# Fitting a minibinder to VapC9

The starting design is an 82-residue helical minibinder that rests its second and third helices, and the loop between them, against VapC9, a PIN-like domain-containing protein from Sulfolobaceae. All structures and binding effects described here are computed, not measured.

Target sequence: MFAVISPSAFPKLDVILKKFSDYKLIVTTYGVSYALKNHINIDFALDRGVWVRSYSHKSGTFSDLPVHEAEAIMVASDLQAILIAVDDKVKKEAERLGVKVMSPD

Starting design: NSEAEEKSERQLAEILADGYKIIEEVAKKYGLSQKDVEKMKKDLDDALENEKGFPWTDEFVKKIARFLKAFIENHGIYIANQ

Structure prediction before any mutation:
Amino acid sequence: MFAVISPSAFPKLDVILKKFSDYKLIVTTYGVSYALKNHINIDFALDRGVWVRSYSHKSGTFSDLPVHEAEAIMVASDLQAILIAVDDKVKKEAERLGVKVMSPD
Amino acid sequence: NSEAEEKSERQLAEILADGYKIIEEVAKKYGLSQKDVEKMKKDLDDALENEKGFPWTDEFVKKIARFLKAFIENHGIYIANQ
């Protein structure tokens, strides 16, 4: 079963890797770009078997969400995966689009 | 600086060429359709287009190449397992 990690949850990635060890975990390409630009180290996720995916269509505009969060929601929707998220706006938009949300804690 | 811009353009071209080669190899390995291959190439182009205005340090290049390779390989495995 797939679980996509919302980029705003990356600071808790070590907790996520432990709690969701029975999921195939996914980070997204815009999520990787976000992490690199903000100096958030997620390289160890690849060592732990996390996959990298992208969304095949440009999403419509999420008026309150940056593109890296919109991509994570759309990948989760496309794969029928859960989304692991911390940001309330991200959780709300994911749930509105029918994506099941779980918290890293 | 034109020297810094030339280096960034060369590194981008190298990453793109390497990415396309990996896409073709993955497509042969997993029997991906031409539509899937074209989609993967477009997604790679789009991801790198988003990074054009960002400084391409050696650390950035190394990390992005690693994640892009994983992206391509994971997509091939996913399609193969459907």

Binder helix 2 and the loop lie near target Y30, S33 and K37. Helix 3 runs from target L36 past L46 to the strand carrying W51, V52 and R53. Each round edits the binder and is compared with the baseline, the best design so far.

## Helix 2 and the target's helical face

Round 1. What happens with E51→F in helix 2?

Prediction: The design ranks far better and becomes the baseline. The glutamate hydrogen-bonds to target S33 and forms a salt bridge with K37, whereas the phenylalanine lies against target T29, V32, S33 and L36. Covering this partly nonpolar patch is probably worth more than the charge pair. Neighboring binder N50 also gains hydrogen bonds to target T29 and S33.

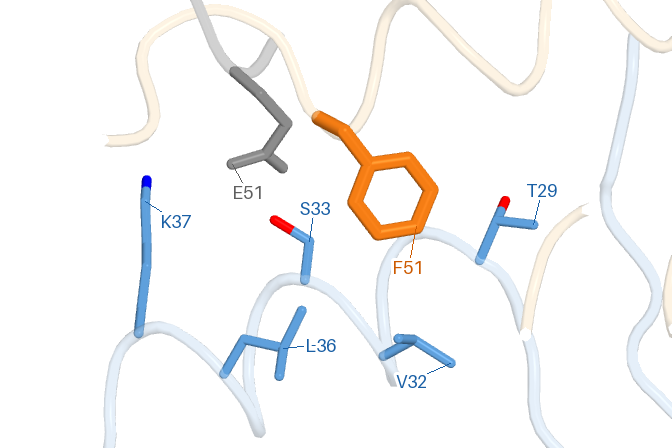
E51→F, with the old side chain gray, the new one orange, and target T29, V32, S33, L36 and K37 blue. Here and below, any dashes link polar atoms that lie close in one sampled model; a bond that most other predictions lack is treated as absent in the text.

## The end of helix 3

Round 2. How does I77→E fare?

Prediction: The ranking is essentially unchanged, and the baseline stays. Either side chain rests on target W51, so glutamate's methylene groups may stand in for isoleucine. Binder H75 loses contact with target R53 at no evident cost.

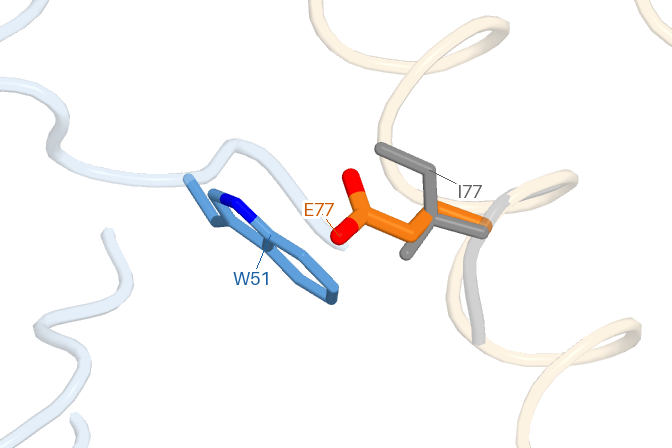
I77→E beside target W51.

Round 3. What follows from N74→I + Y78→W?

Prediction: The pair ranks far worse and is dropped. In the baseline, N74 touches target W51 and hydrogen-bonds to the V52 backbone, while Y78 meets target F2 and L79. The variant cannot be placed reliably. Isoleucine's side chain cannot hydrogen-bond and tryptophan may be too bulky, but their effects are not separated.

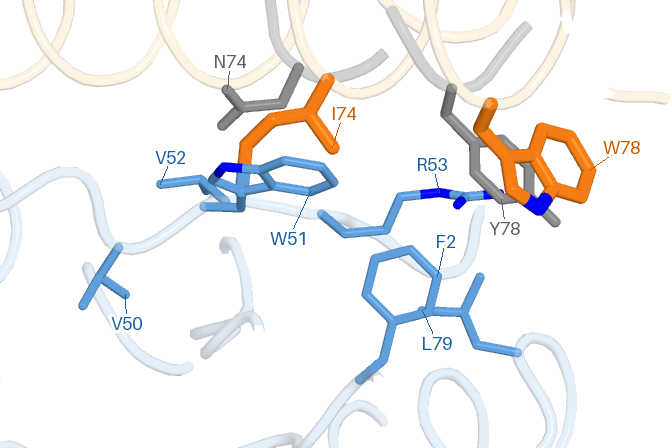
N74→I + Y78→W near target F2, W51, V52, R53 and L79.

## Across both helices and the loop

Round 4. What does N50→Q + F54→D do in helix 2 and the loop?

Prediction: Modelled affinity falls, so neither edit is kept. Glutamine retains hydrogen bonding to target T29 but loses asparagine's bond to Y30. Aspartate forms a salt bridge with target K37 but gives up phenylalanine's packing against S33 and L36. Either trade could be responsible.

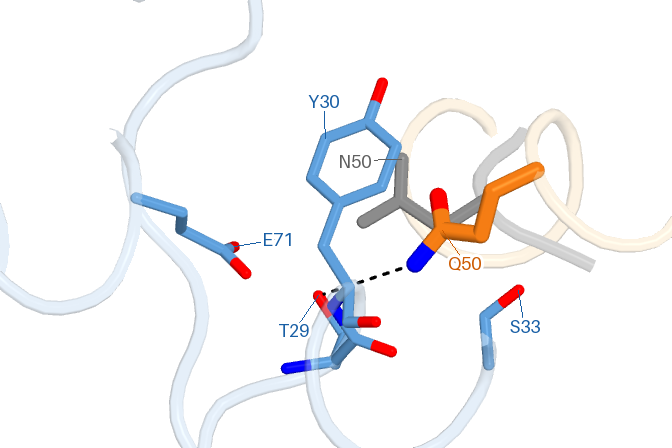
N50→Q with target T29, Y30 and S33.

Round 5. How does F71→V in helix 3 compare?

Prediction: It ranks far worse, and F71 stays. The ring spans target V52, R53 and S54, and with valine the model finds no dependable arrangement. A short, branched side chain probably cannot reach across that surface.

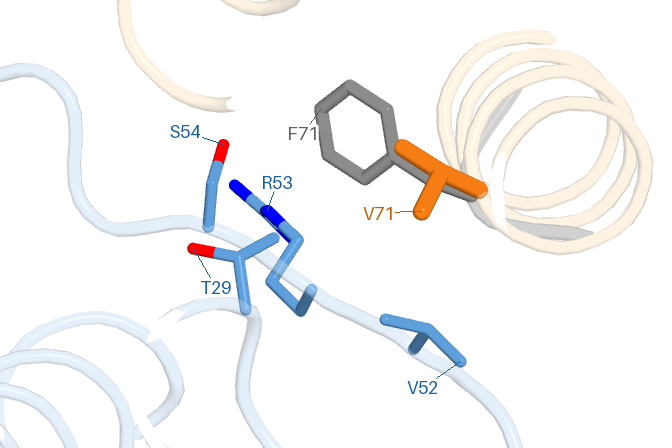
F71→V facing target T29, V52, R53 and S54.

Round 6. What is the effect of N50→L + F54→W?

Prediction: Expected affinity falls sharply, and the baseline holds. N50 hydrogen-bonds to target T29 and Y30, and F54 lies against target S33, L36 and K37. The variant's placement is too uncertain to show what replaces these contacts, and this pair alone cannot assign blame.

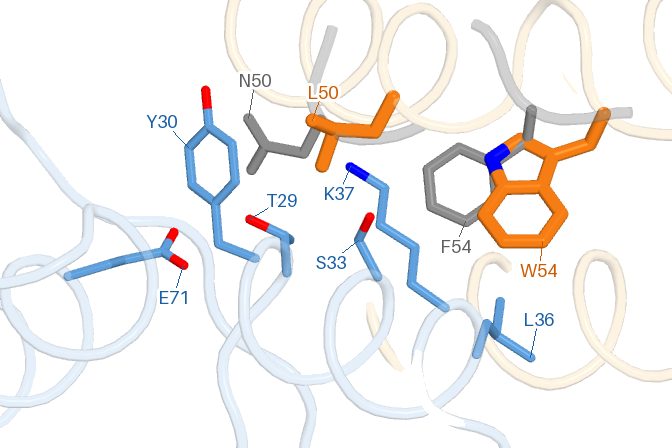
N50→L + F54→W near target T29, Y30, S33, L36 and K37.

Round 7. What about N50→L alone?

Prediction: This also ranks far worse and is discarded. Again no reliable complex emerges. Leucine is close to asparagine in size, so the likely problem is its inability to hydrogen-bond with target T29 and Y30. This edit suffices to explain round 6, leaving the effect of F54→W unknown.

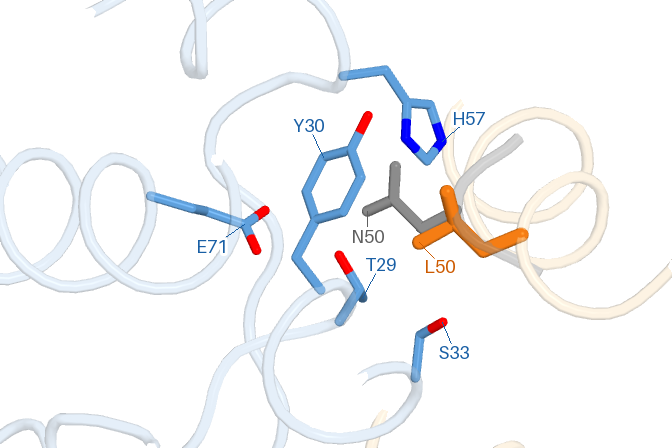
N50→L beside target T29, Y30 and S33.

Round 8. Where does D43→Y + R66→Y, with an edit in each interface helix, place?

Prediction: The design ranks far worse and is set aside. Binder D43 only grazes target S56, while binder R66 leans on target L46 and forms a salt bridge with D47. The tyrosines have no trustworthy modelled position. Losing the bridge or adding bulk at either site could explain the fall.

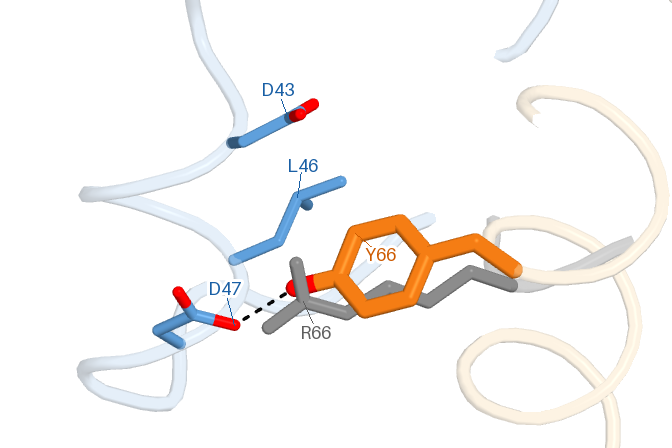
R66→Y with target D43, L46 and D47.

Round 9. What does D43→N do?

Prediction: Computed affinity holds level, and the baseline is retained. Asparagine brushes target S56 as lightly as aspartate does, suggesting that the charge here matters little. Whether a tyrosine fits remains open.

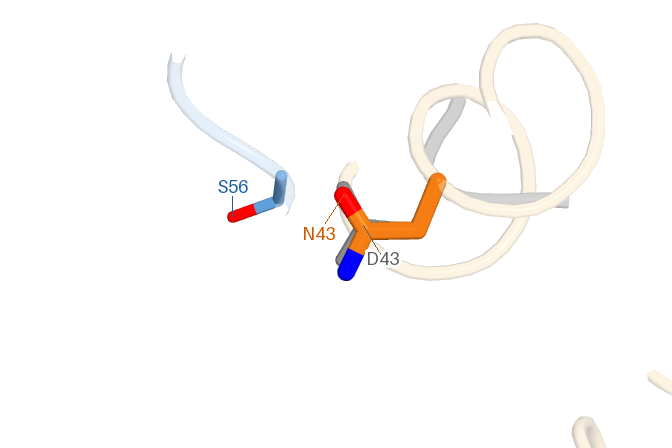
Binder D43→N near target S56.

Round 10. How does N50→S + H75→S turn out?

Prediction: It ranks better, and both edits enter the baseline. In helix 2, S50 keeps the hydrogen bond to target T29 and now packs against it too, while its backbone still bonds to target S33. In helix 3, S75 keeps histidine's hydrogen bond to target R53 without the packing. A smaller polar residue may fit better beside T29, though this round cannot divide the credit.

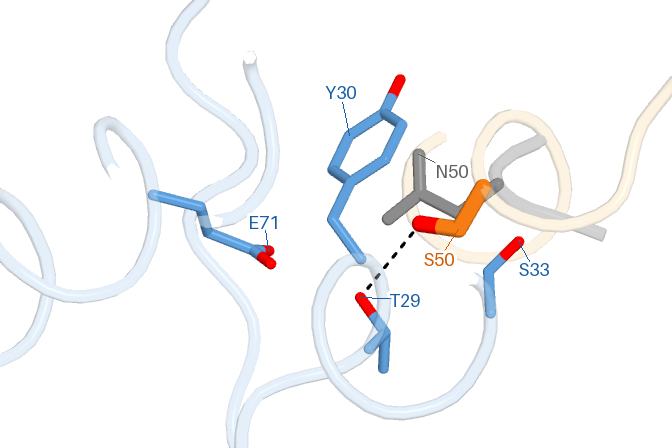
N50→S with target T29, Y30 and S33.

## The rim along helix 2

Round 11. What comes of K39→S + E49→Y?

Prediction: The ranking hardly moves, and neither edit is adopted. In this baseline, position 39 makes no lasting target contact as lysine or serine. At 49, tyrosine exchanges a faint touch on target Y30 for packing against target K58, perhaps too exposed a contact to add much.

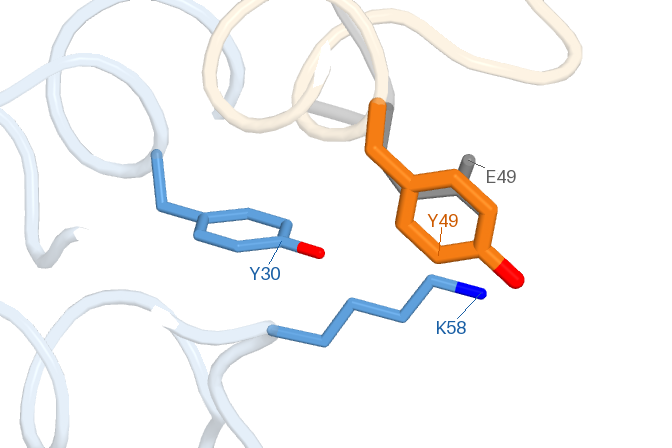
E49→Y near target Y30 and K58.

Round 12. And D46→Y?

Prediction: It ranks about the same, so D46 remains. Aspartate already meets target S56, and tyrosine reaches K58 as well. As in round 11, extra contact with that lysine brings no predicted benefit.

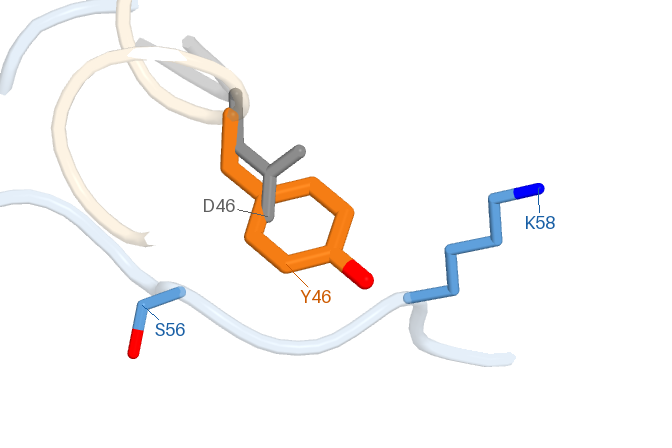
D46→Y beside target S56 and K58.

## Helix 3 along the target strand

Round 13. What happens when S75→H restores the histidine?

Prediction: Modelled affinity is about unchanged, and the baseline keeps S75. Both residues hydrogen-bond to target R53. Their equivalence points to N50→S as the source of the gain in round 10.

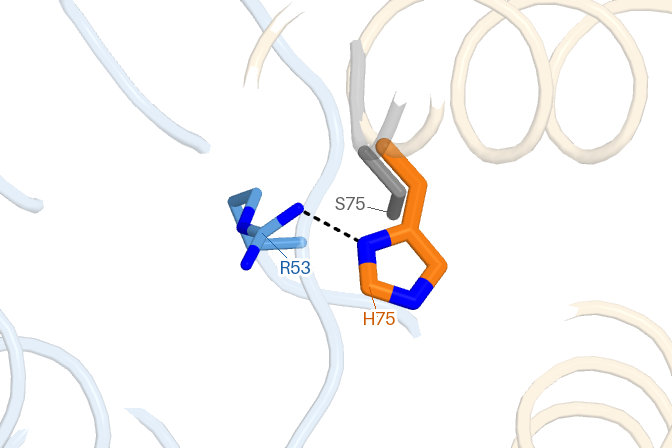
S75→H next to target R53.

Round 14. How does N74→E compare?

Prediction: The variant ranks worse and is not kept. Both residues touch target W51 and hydrogen-bond to the V52 backbone, so the contacts do not explain the difference. Possibly a longer, charged side chain is more costly to hold against the strand than a neutral amide.

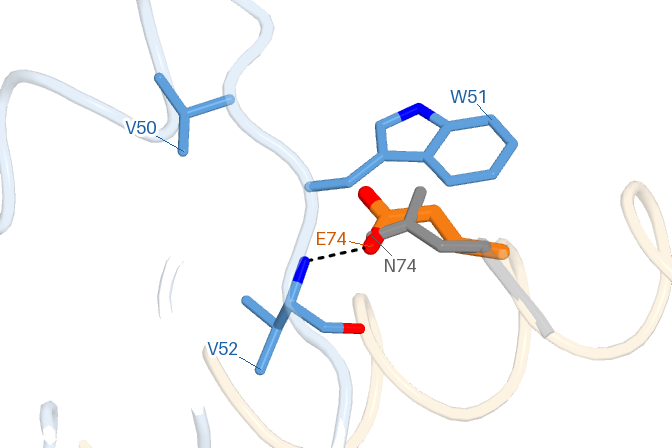
N74→E along target V50, W51 and V52.

Round 15. What is the result of F71→N + Y78→D?

Prediction: Computed affinity falls steeply, and both aromatics stay. N71 touches target T29 and V52 but loses the ring's contacts with R53 and S54. D78 gains a salt bridge to target R53 while abandoning F2, W51 and L79. Binder S50 also loses its hold on target T29. Reduced aromatic packing is a plausible cause, with each edit's share unknown.

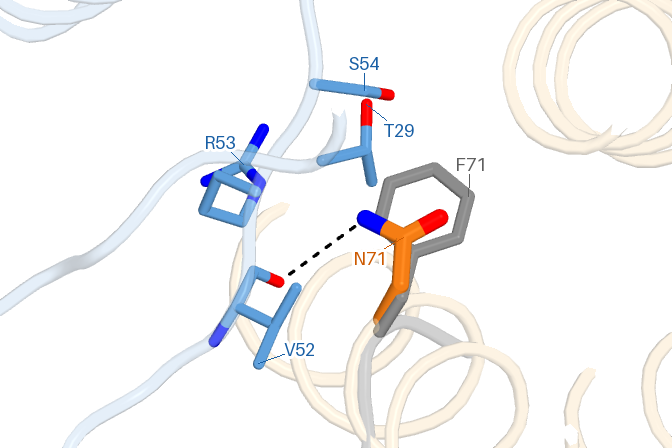
F71→N with target T29, V52, R53 and S54.

## Helix 1

Round 16. What does E6→L change?

Prediction: The design ranks level with the baseline, which stands. Neither side chain makes steady contact with the target, so the added hydrophobic surface presumably has nothing there to cover.

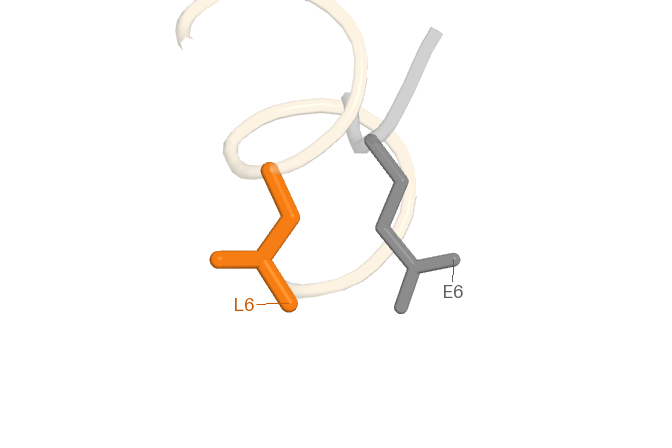
E6→L, with no target residue near enough to draw.

## The two ends of helix 3

Round 17. How does F60→Q, near the start of the helix, fare?

Prediction: Expected affinity rises greatly, making this the new baseline. Phenylalanine by now only skims target L36, whereas glutamine hydrogen-bonds to its backbone. Binder W56 settles against target L36 and K37, and binder F51 regains target T29, although binder F54 leaves L36. The benefit may come from both the new bond and the repacked loop.

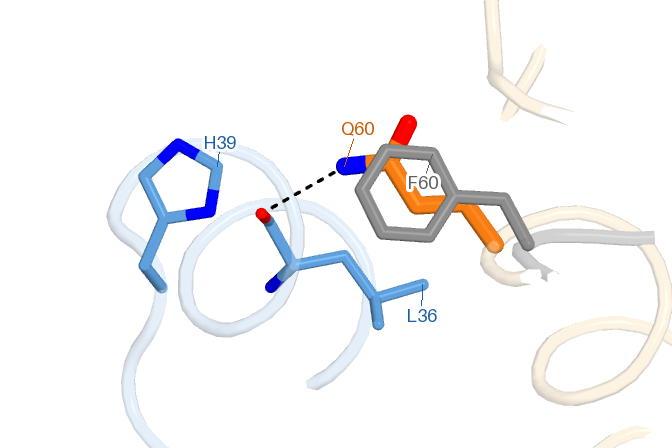
F60→Q near target L36 and H39.

Round 18. What does I77→E do on this baseline?

Prediction: The ranking is much the same, and I77 is retained. Either residue lies against target W51, as in round 2. An added contact between binder W56 and target S33 makes no evident difference.

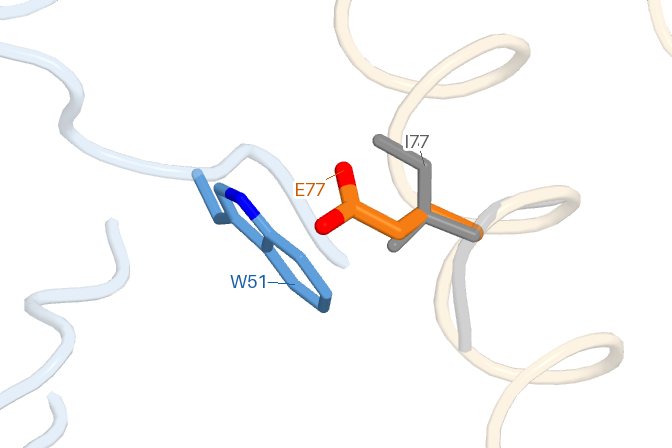
I77→E with target W51.

## The whole interface

The best design is that of round 17. It carries N50→S + E51→F + F60→Q + H75→S, ranks far better than the start and has a confidently predicted interface.

Final design: NSEAEEKSERQLAEILADGYKIIEEVAKKYGLSQKDVEKMKKDLDDALESFKGFPWTDEQVKKIARFLKAFIENSGIYIANQ

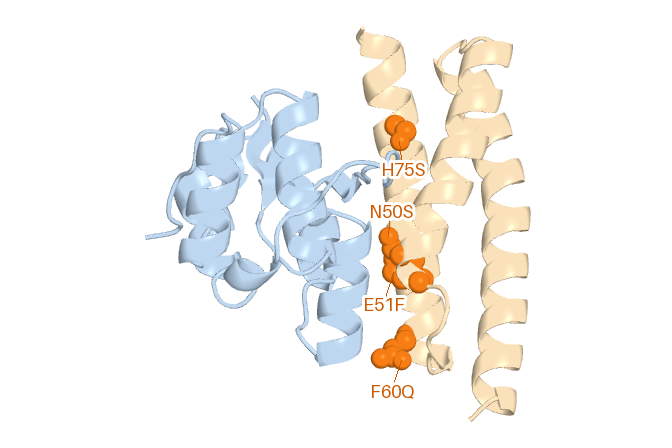
The final complex, with the target pale blue, the binder pale orange and side chains that differ from the start as orange spheres.

The predictions favor aromatic packing at two sites: binder F51 on target T29, V32 and S33, and binder F71 across target V52, R53 and S54. Binder F67 covers target V32, I42 and L46, binder Y78 covers target F2, W51 and L79, and binder K63 and R66 pair with target D43 and D47, although no round isolates these residues' contributions.

Around that packing, the favored side chains are neutral hydrogen-bond partners: serine at binder position 50 for target T29, glutamine at 60 for the target L36 backbone, and asparagine at 74 for the target V52 backbone. Binder positions 6, 39, 46, 49, 75 and 77 tolerate the edits tried, and 43 accepts asparagine.

The predictions argue against leucine at 50, glutamate at 74 and shrinking the ring at 71. Less directly, because the evidence comes from paired edits, they also discourage trading the aromatics at 54 or 78 for salt bridges.